An isoleucine on a β-strand of the target, a bacterial DUF1330 domain-containing protein, gave this site its character: its backbone was available for hydrogen bonding, while its side chain lay among nonpolar residues from the neighbouring helices. The binder was a nanobody. Nothing here was measured; the structures were predicted, and every verdict on binding was inferred from them.

Target sequence: MNNYKEFITMLSSEFNRYLMENEKLAKKIPVNAMIIFQVDGEEEFNKWHKDVSLKNKESGQPVIFLNVKKWRTHSSIEELSMANP

Starting nanobody: EVKLVESGGGLVQPGGSLRLSCAASGRTFSILELGWYRQTPGKQRDLVAGITSGGSTKYGDSVKGRFTISRDNTKNTVYLQMNSLKPEDTAVYYCAAFIYDRELDIHIFYWGQGTQVTVSS

Predicted starting complex, target first:
């Protein structure tokens, strides 16, 4: 939908803020890793985001799936885990 | 592709100052949200300072009041001013960025190669 690009832009910014507060996660991310979000309750967005991301993946590029379990109206990630592909 | 190159490390006596630079190249520096991390041998990397594209900053507790992060979008560079340095600040300092590439709709996390800071008498 038209809102997917606005949503992913906001989520990307909030993920950066989350990383600054949760440095243990940053340590686990491989160099040059592609990040794919999976947001609880947003299945259409998740499918679009995953499909578009993987179409642009480079050969041999690490891919990390991140589960976004909580989302506030203030656009904060409250809980996140590293998913197994 | 974004590349991050750190510089400005070196040997300094306790109480001294250093200024680290992280030069970023790539499509969209102005939207990058950047952080400085540090790592001592045998330990994990710790967050030192972060700065958002809008200029908001965050600092690790051990460096608050001594370190200042800033960005210069005209030079595509993020700086870490380190004052009142202590032996405990000795580490390799890394610049890191998380980026959303709007043209390709992908997200990539980048690390620089690191610059050594040594604080000793």
């Amino acid at each position: 939908m038209n809102n997917y690009k606005e949503f992913i832009t906001m989520l990307s910014s909030e993920f950066n803020r989350y990383l600054m507060e949760n440095e243990k996660l940053a340590k686990k991310i491989p160099v040059n890793a592609m990040i794919i979000f999976q947001v609880d309750g947003e299945e259409e967005f998740n499918k679009w985001h995953k499909d578009v991301s993987l179409k642009n993946k480079e050969s041999g590029q690490p891919v990390i799936f991140l589960n976004v379990k909580k989302w506030r109206t203030h656009s904060s990630i409250e809980e996140l885990s590293m998913a197994n592909p | 592709e974004v590349k991050l190159v750190e510089s400005g490390g070196g040997l300094v006596q306790p109480g001294g100052s250093l200024r680290l630079s992280c030069a970023a190249s790539g499509r969209t520096f102005s939207i990058l949200e950047l952080g400085w991390y540090r790592q001592t041998p045998g330990k994990q990397r710790d967050l030192v300072a972060g700065i958002t594209s809008g200029g908001s900053t965050k600092y690790g507790d051990s460096v608050k009041g001594r370190f200042t992060i800033s960005r210069d979008n005209t030079k595509n560079t993020v700086y870490l001013q380190m004052n009142s340095l202590k032996p405990e600040d000795t580490a390799v300092y890394y610049c890191a960025a998380f980026i959303y590439d709007r043209e390709l709709d992908i997200h990539i996390f980048y690390w620089g190669q690191g610059t050594q800071v040594t604080v000793s008498s």

Numbering runs sequentially along each chain and follows no antibody scheme. In the starting model, the binder's CDR3 paired backbone to backbone with target N32, A33 and that isoleucine, I35. CDR1 and CDR2 met target N16 and M20, and the framework lay against target E23, A26 and K27. Each design was made from, and compared with, the best one so far, which I call the template.

The F98R design showed reduced predicted binding to the target. In the template, F98 of CDR3 rested against target S12, F15, N16 and I35, whereas the arginine version could not be placed reliably. The edit probably cost a well-fitting ring and put a charge into a largely nonpolar patch.

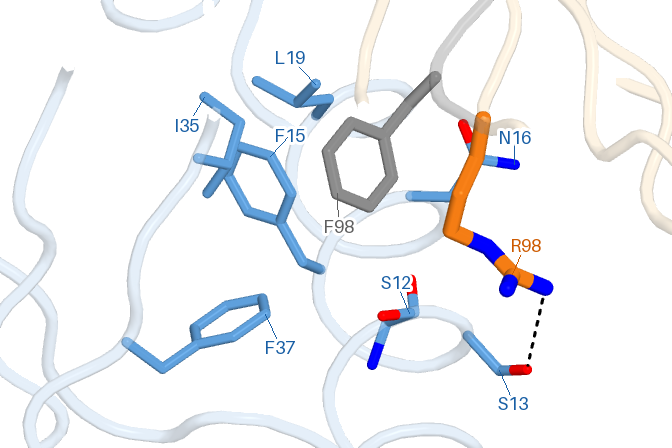
F98R is shown with the old side chain in gray, the new one in orange, and target residues including S12, F15, N16 and I35 in blue. Only one of the repeated predictions is pictured each time, with dashes for its possible hydrogen bonds; some don't hold up in repeat predictions, and the text doesn't count them.

G50E, in CDR2, rendered the modelled binder less sticky toward the target. The glycine only grazed target M20, and no trustworthy pose emerged with glutamate. Glycine has no side chain, so a long, charged replacement may have lacked both room and a polar partner beside the methionine.

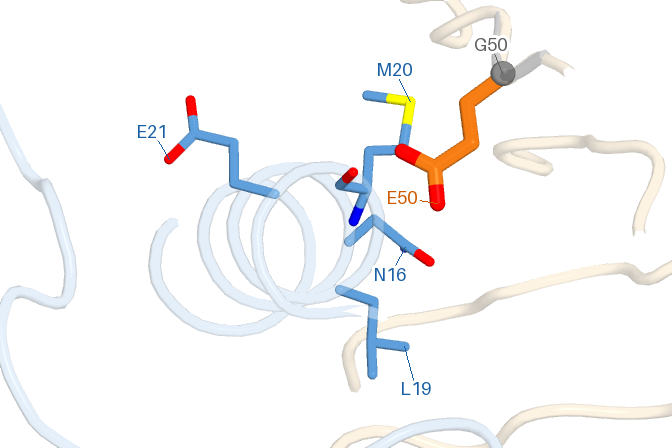
G50E is laid onto the earlier design's pose, beside target N16, L19, M20 and E21.

The F98D design, modelled in complex with the target, was seemingly a weaker binder. It gave no dependable structure to compare with the ring's packing around target F15 and I35. Since both charges had now fared worse here, the loss of a nonpolar side chain looked like a better explanation than the sign of the charge.

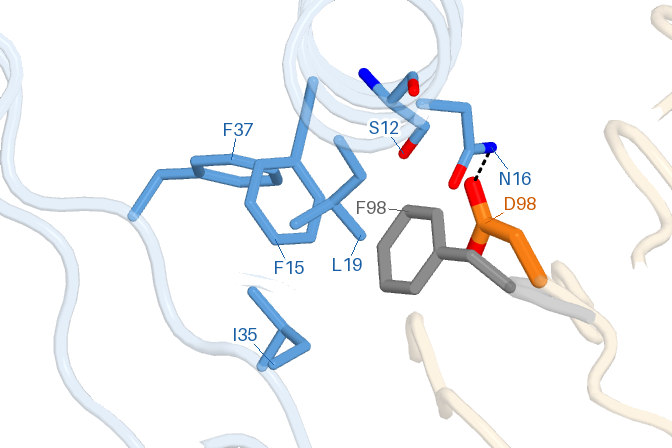
F98D appears among target S12, F15, N16, L19, I35 and F37.

With F109I, predicted binding worsened. Binder F109, in CDR3, leaned on target L19 and I29 while its backbone hydrogen-bonded to those of target N32 and A33. The new design's position was uncertain. Isoleucine is also hydrophobic, but it is shorter and branches close to the backbone, so it may not have filled the space the ring occupied.

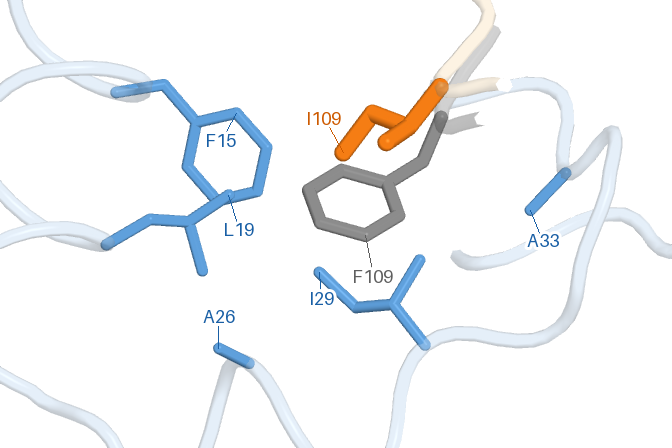
F109I is shown with target F15, L19, A26, I29 and A33.

The L104N design was predicted to bind less avidly than the template. L104 of CDR3 had lain against target N56 and made a backbone hydrogen bond to it, and the edited complex was too uncertain to read. Asparagine could in principle keep a backbone bond, which points tentatively to the leucine's packing, or its effect on loop shape, as what was lost.

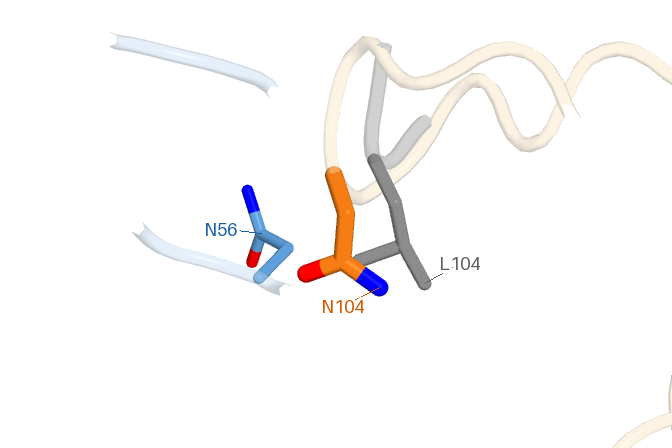
L104N is shown beside target N56.

For D105L, computed affinity stayed about level, and the template was kept. This CDR3 aspartate had formed a salt bridge with target K5 and touched target V52. Leucine cannot make that bridge, but it might have compensated with nonpolar contact near V52. With no reliable pose for the design, that remained a guess.

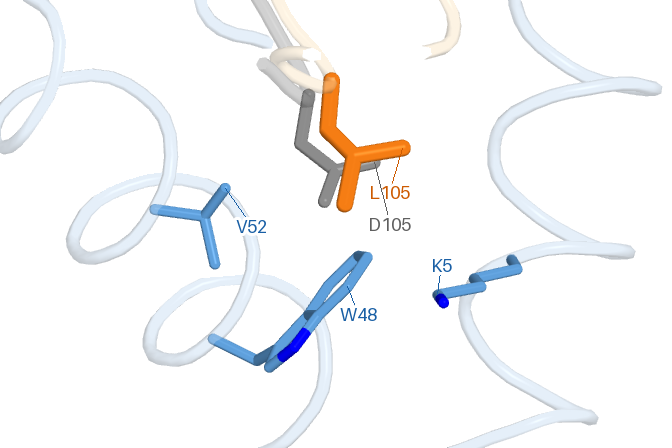
D105L appears with target K5, W48 and V52.

The D105N design showed reduced binding in the prediction, and it too lacked a convincing pose. Asparagine keeps roughly the shape of aspartate without the charge that paired with target K5. One reading that fits both edits is that leucine offered something in exchange for the salt bridge, whereas a neutral, polar amide did not.

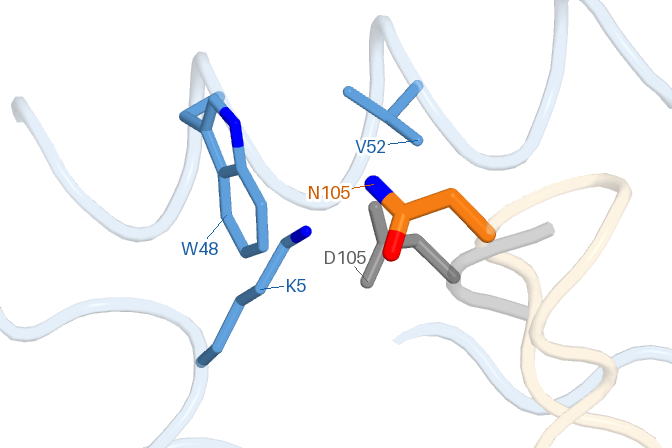
D105N is drawn near target K5, W48 and V52.

G50D was predicted to make the binder less sticky. The glycine's glancing contact with target M20 gave way to a complex that could not be modelled with confidence. Aspartate is shorter than glutamate, yet both fared worse than glycine, and these two edits could not tell a dislike of charge from a lack of space.

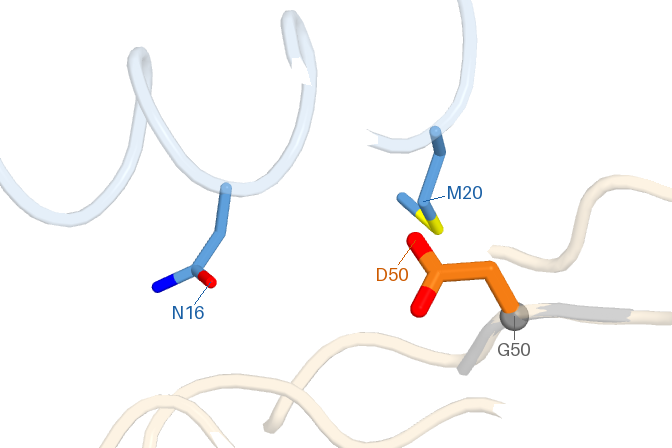
G50D is overlaid on the earlier design's pose, with target N16 and M20.

Modelled with the target, the H107F design was seemingly a stronger binder, and it became the template. H107 of CDR3 had nestled against target I8, I35 and F37 and hydrogen-bonded to target S12. Phenylalanine gave up the S12 bond, kept that packing and the backbone pairing with I35, and also reached target H49. Elsewhere, binder F98 lost touch with target N16, and binder D105 with target K5 and V52. A fully nonpolar ring apparently suited this pocket well enough to outweigh those losses.

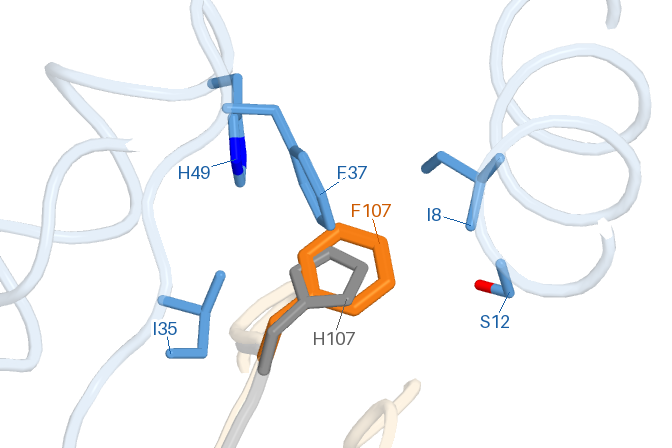
H107F is shown among target I8, S12, I35, F37 and H49.

With I106P, predicted binding worsened sharply. In the new template, I106 of CDR3 contacted target M34, S53 and N56, while the proline design had no well-defined placement. Proline restricts the backbone and removes its amide hydrogen, so it may have distorted the loop right beside the pairing of binder F107 with target I35.

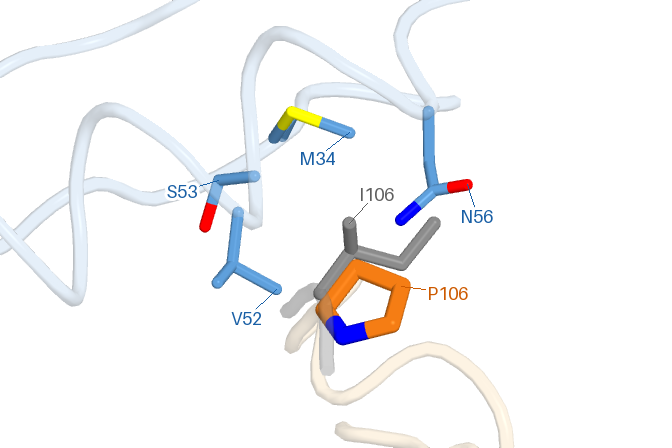
I106P appears with target M34, V52, S53 and N56.

The Y100K design was expected to bind less avidly than the template. The CDR3 tyrosine had covered target I8, and lysine instead hydrogen-bonded to target T9. Binder D105 regained its salt bridge with target K5, but binder L104 lost its backbone bond to target N56. Polar contacts must compete with water, and the new ones probably did not repay the lost aromatic packing and backbone bond.

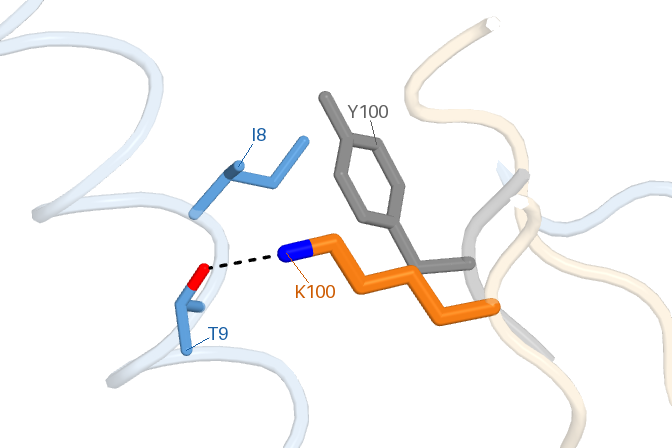
Y100K is shown next to target I8 and T9.

For I106T, predicted affinity stayed roughly level, and the edit was not carried forward. Threonine kept the contacts with target M34 and S53 and dropped the one with N56. Like isoleucine, it is β-branched and comfortable in an extended backbone. Taken with the proline result, this suggested that backbone shape mattered more here than a large hydrophobic side chain.

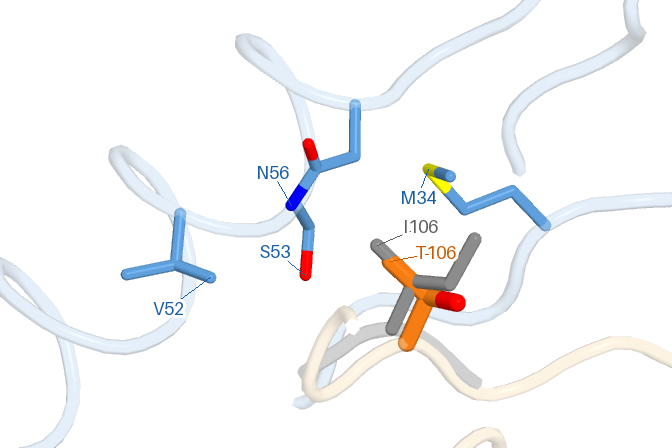
I106T is drawn with target M34, V52, S53 and N56.

The I51V design showed essentially unchanged predicted binding, so isoleucine stayed. This CDR2 residue had only brushed target N16 and M20, and valine brushed M20 alone. Binder L32 gained a backbone bond to target N16, binder T52 met target M20, and the bridge from binder D105 to target K5 returned. Meanwhile binder L47 and F98 lost contact with target M20 and S12, respectively. These shifts seemed to balance out.

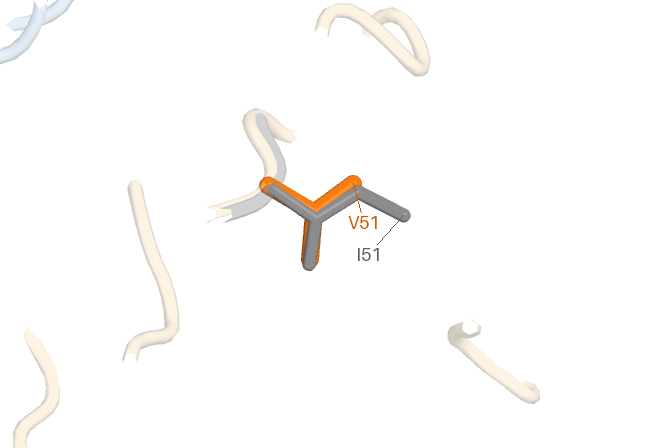
I51V is shown with the old binder laid onto the new pose and no target residue close enough to draw.

F98K left the modelled binder far less sticky toward the target. In this template F98 sat against target S12, F15, I35 and F37, sharing the last two with binder F107. No credible pose was found with lysine. As with arginine and aspartate, the likely problem was a charged group where a ring had covered nonpolar surface.

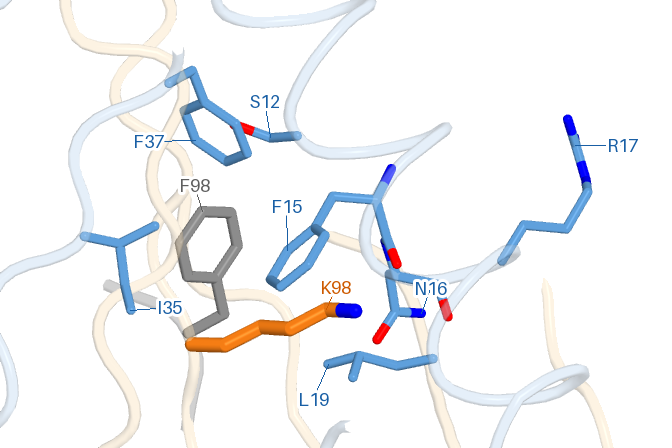
F98K is laid onto the earlier design's pose, among target residues including S12, F15, I35 and F37.

The F98H design appeared in modelling to be a much weaker binder. Its placement was unreliable, so there was no telling whether it kept any of the packing around target F15, I35 and F37. Histidine is aromatic but smaller and more polar than phenylalanine, which suggested that a ring alone was not enough at this position.

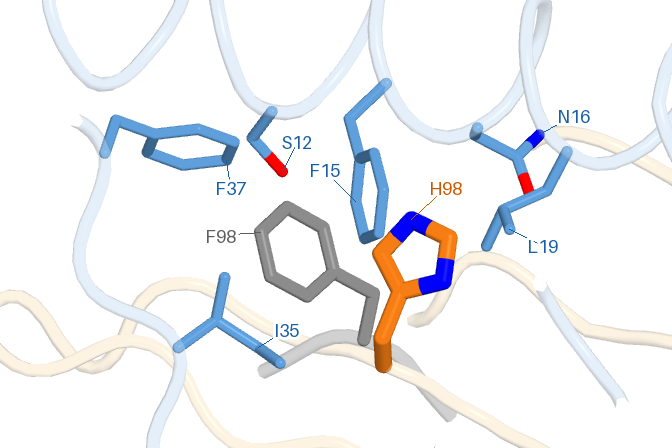
F98H appears with target S12, F15, N16, L19, I35 and F37.

With Y110N, predicted binding improved greatly, and the edit joined H107F in the template. The tyrosine, at the end of CDR3, had simply rested on target N32. Asparagine kept that contact and added a hydrogen bond to the N32 backbone. Binder E1 also gained a backbone bond to target E58 and binder I108 reached target M34, although binder L47 lost target M20. A small amide may have let this end of the loop settle more snugly, extending the hydrogen bonding along the target strand.

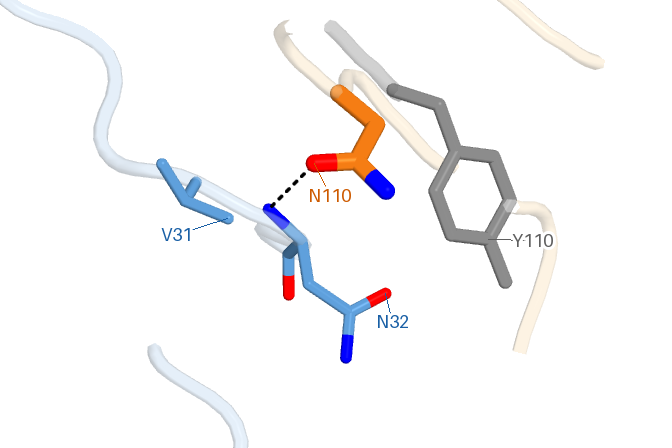
Y110N is shown beside target V31 and N32.

The E33Y design was predicted to bind more avidly than the template and replaced it. E33 of CDR1 had touched only target N16, whereas tyrosine spread across target N16, L19 and M20. A broad ring can cover leucine and methionine in a way that a carboxylate cannot, which plausibly explained the gain.

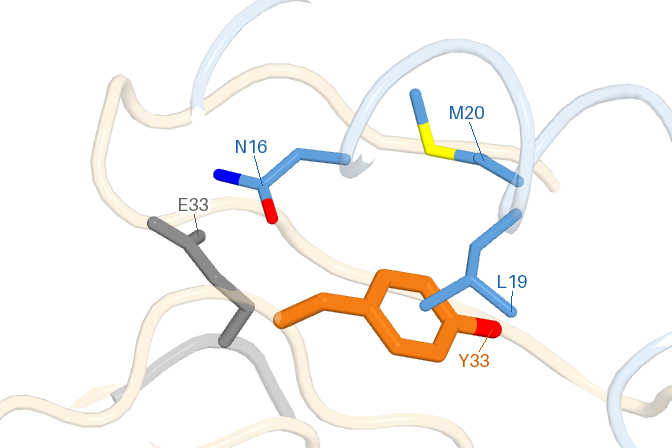
E33Y is drawn against target N16, L19 and M20.

For T52V, computed affinity stayed close to that of the template, which kept its threonine. Both side chains at this CDR2 position lay against target N16 and M20. Valine has nearly the same shape, with a methyl in place of the hydroxyl, so neither group seemed to offer a particular advantage.

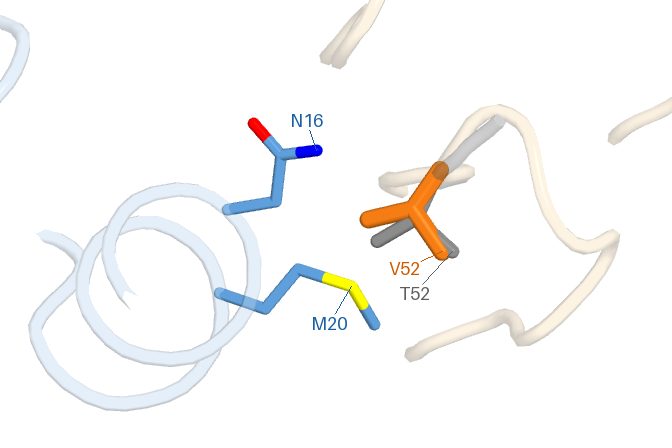
T52V appears with target N16 and M20.

The S53E design showed about the same predicted binding and was not adopted. S53 of CDR2 had only skimmed target N16, and glutamate made no consistent contact with the target. It probably pointed into solvent, where a charge costs little and earns little.

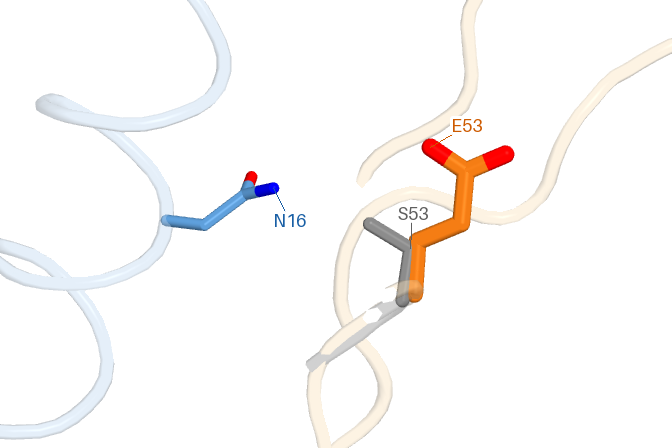
S53E is shown near target N16.

The best design overall was E33Y/H107F/Y110N. It was predicted to bind far better than the starting nanobody, and its interface was modelled with confidence.

Its sequence: EVKLVESGGGLVQPGGSLRLSCAASGRTFSILYLGWYRQTPGKQRDLVAGITSGGSTKYGDSVKGRFTISRDNTKNTVYLQMNSLKPEDTAVYYCAAFIYDRELDIFIFNWGQGTQVTVSS

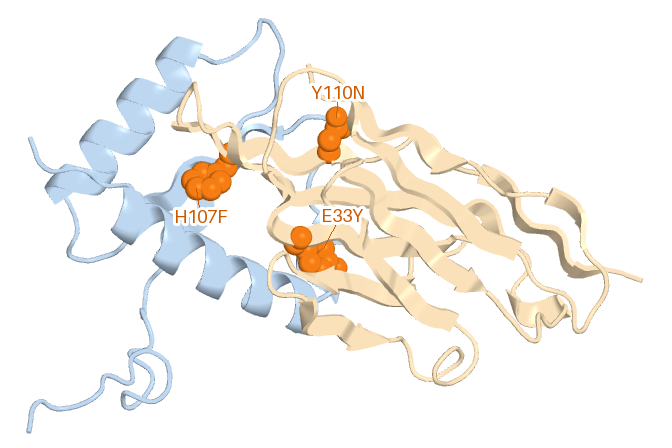
The whole final complex is shown with the target in pale blue, the binder in pale orange, and the side chains of E33Y/H107F/Y110N as orange spheres.

For this target, the predictions favored a CDR3 that paired its backbone with target N32, A33 and I35 and laid nonpolar rings on the adjoining surface. Phenylalanines carried that core: binder F98 against target F15, L19, I35 and F37, binder F107 against target I8, I35, F37 and H49, and binder F109 against target L19, A26, I29 and I35. Around them, the models preferred tyrosine at binder 33 to cover target L19 and M20, tyrosine over lysine at binder 100 beside target I8, and leucine over asparagine at binder 104. At binder 110 they strongly favored asparagine, a small polar residue able to hydrogen-bond to the backbone of target N32.

On the binder, the predictions argued against charge or histidine at 98, isoleucine in place of the ring at 109, proline at 106, asparagine at 105, and an acid in place of G50. They were largely indifferent to leucine at 105, threonine at 106, valine at 51 or 52, and glutamate at 53, which made those the positions with some apparent room for variation.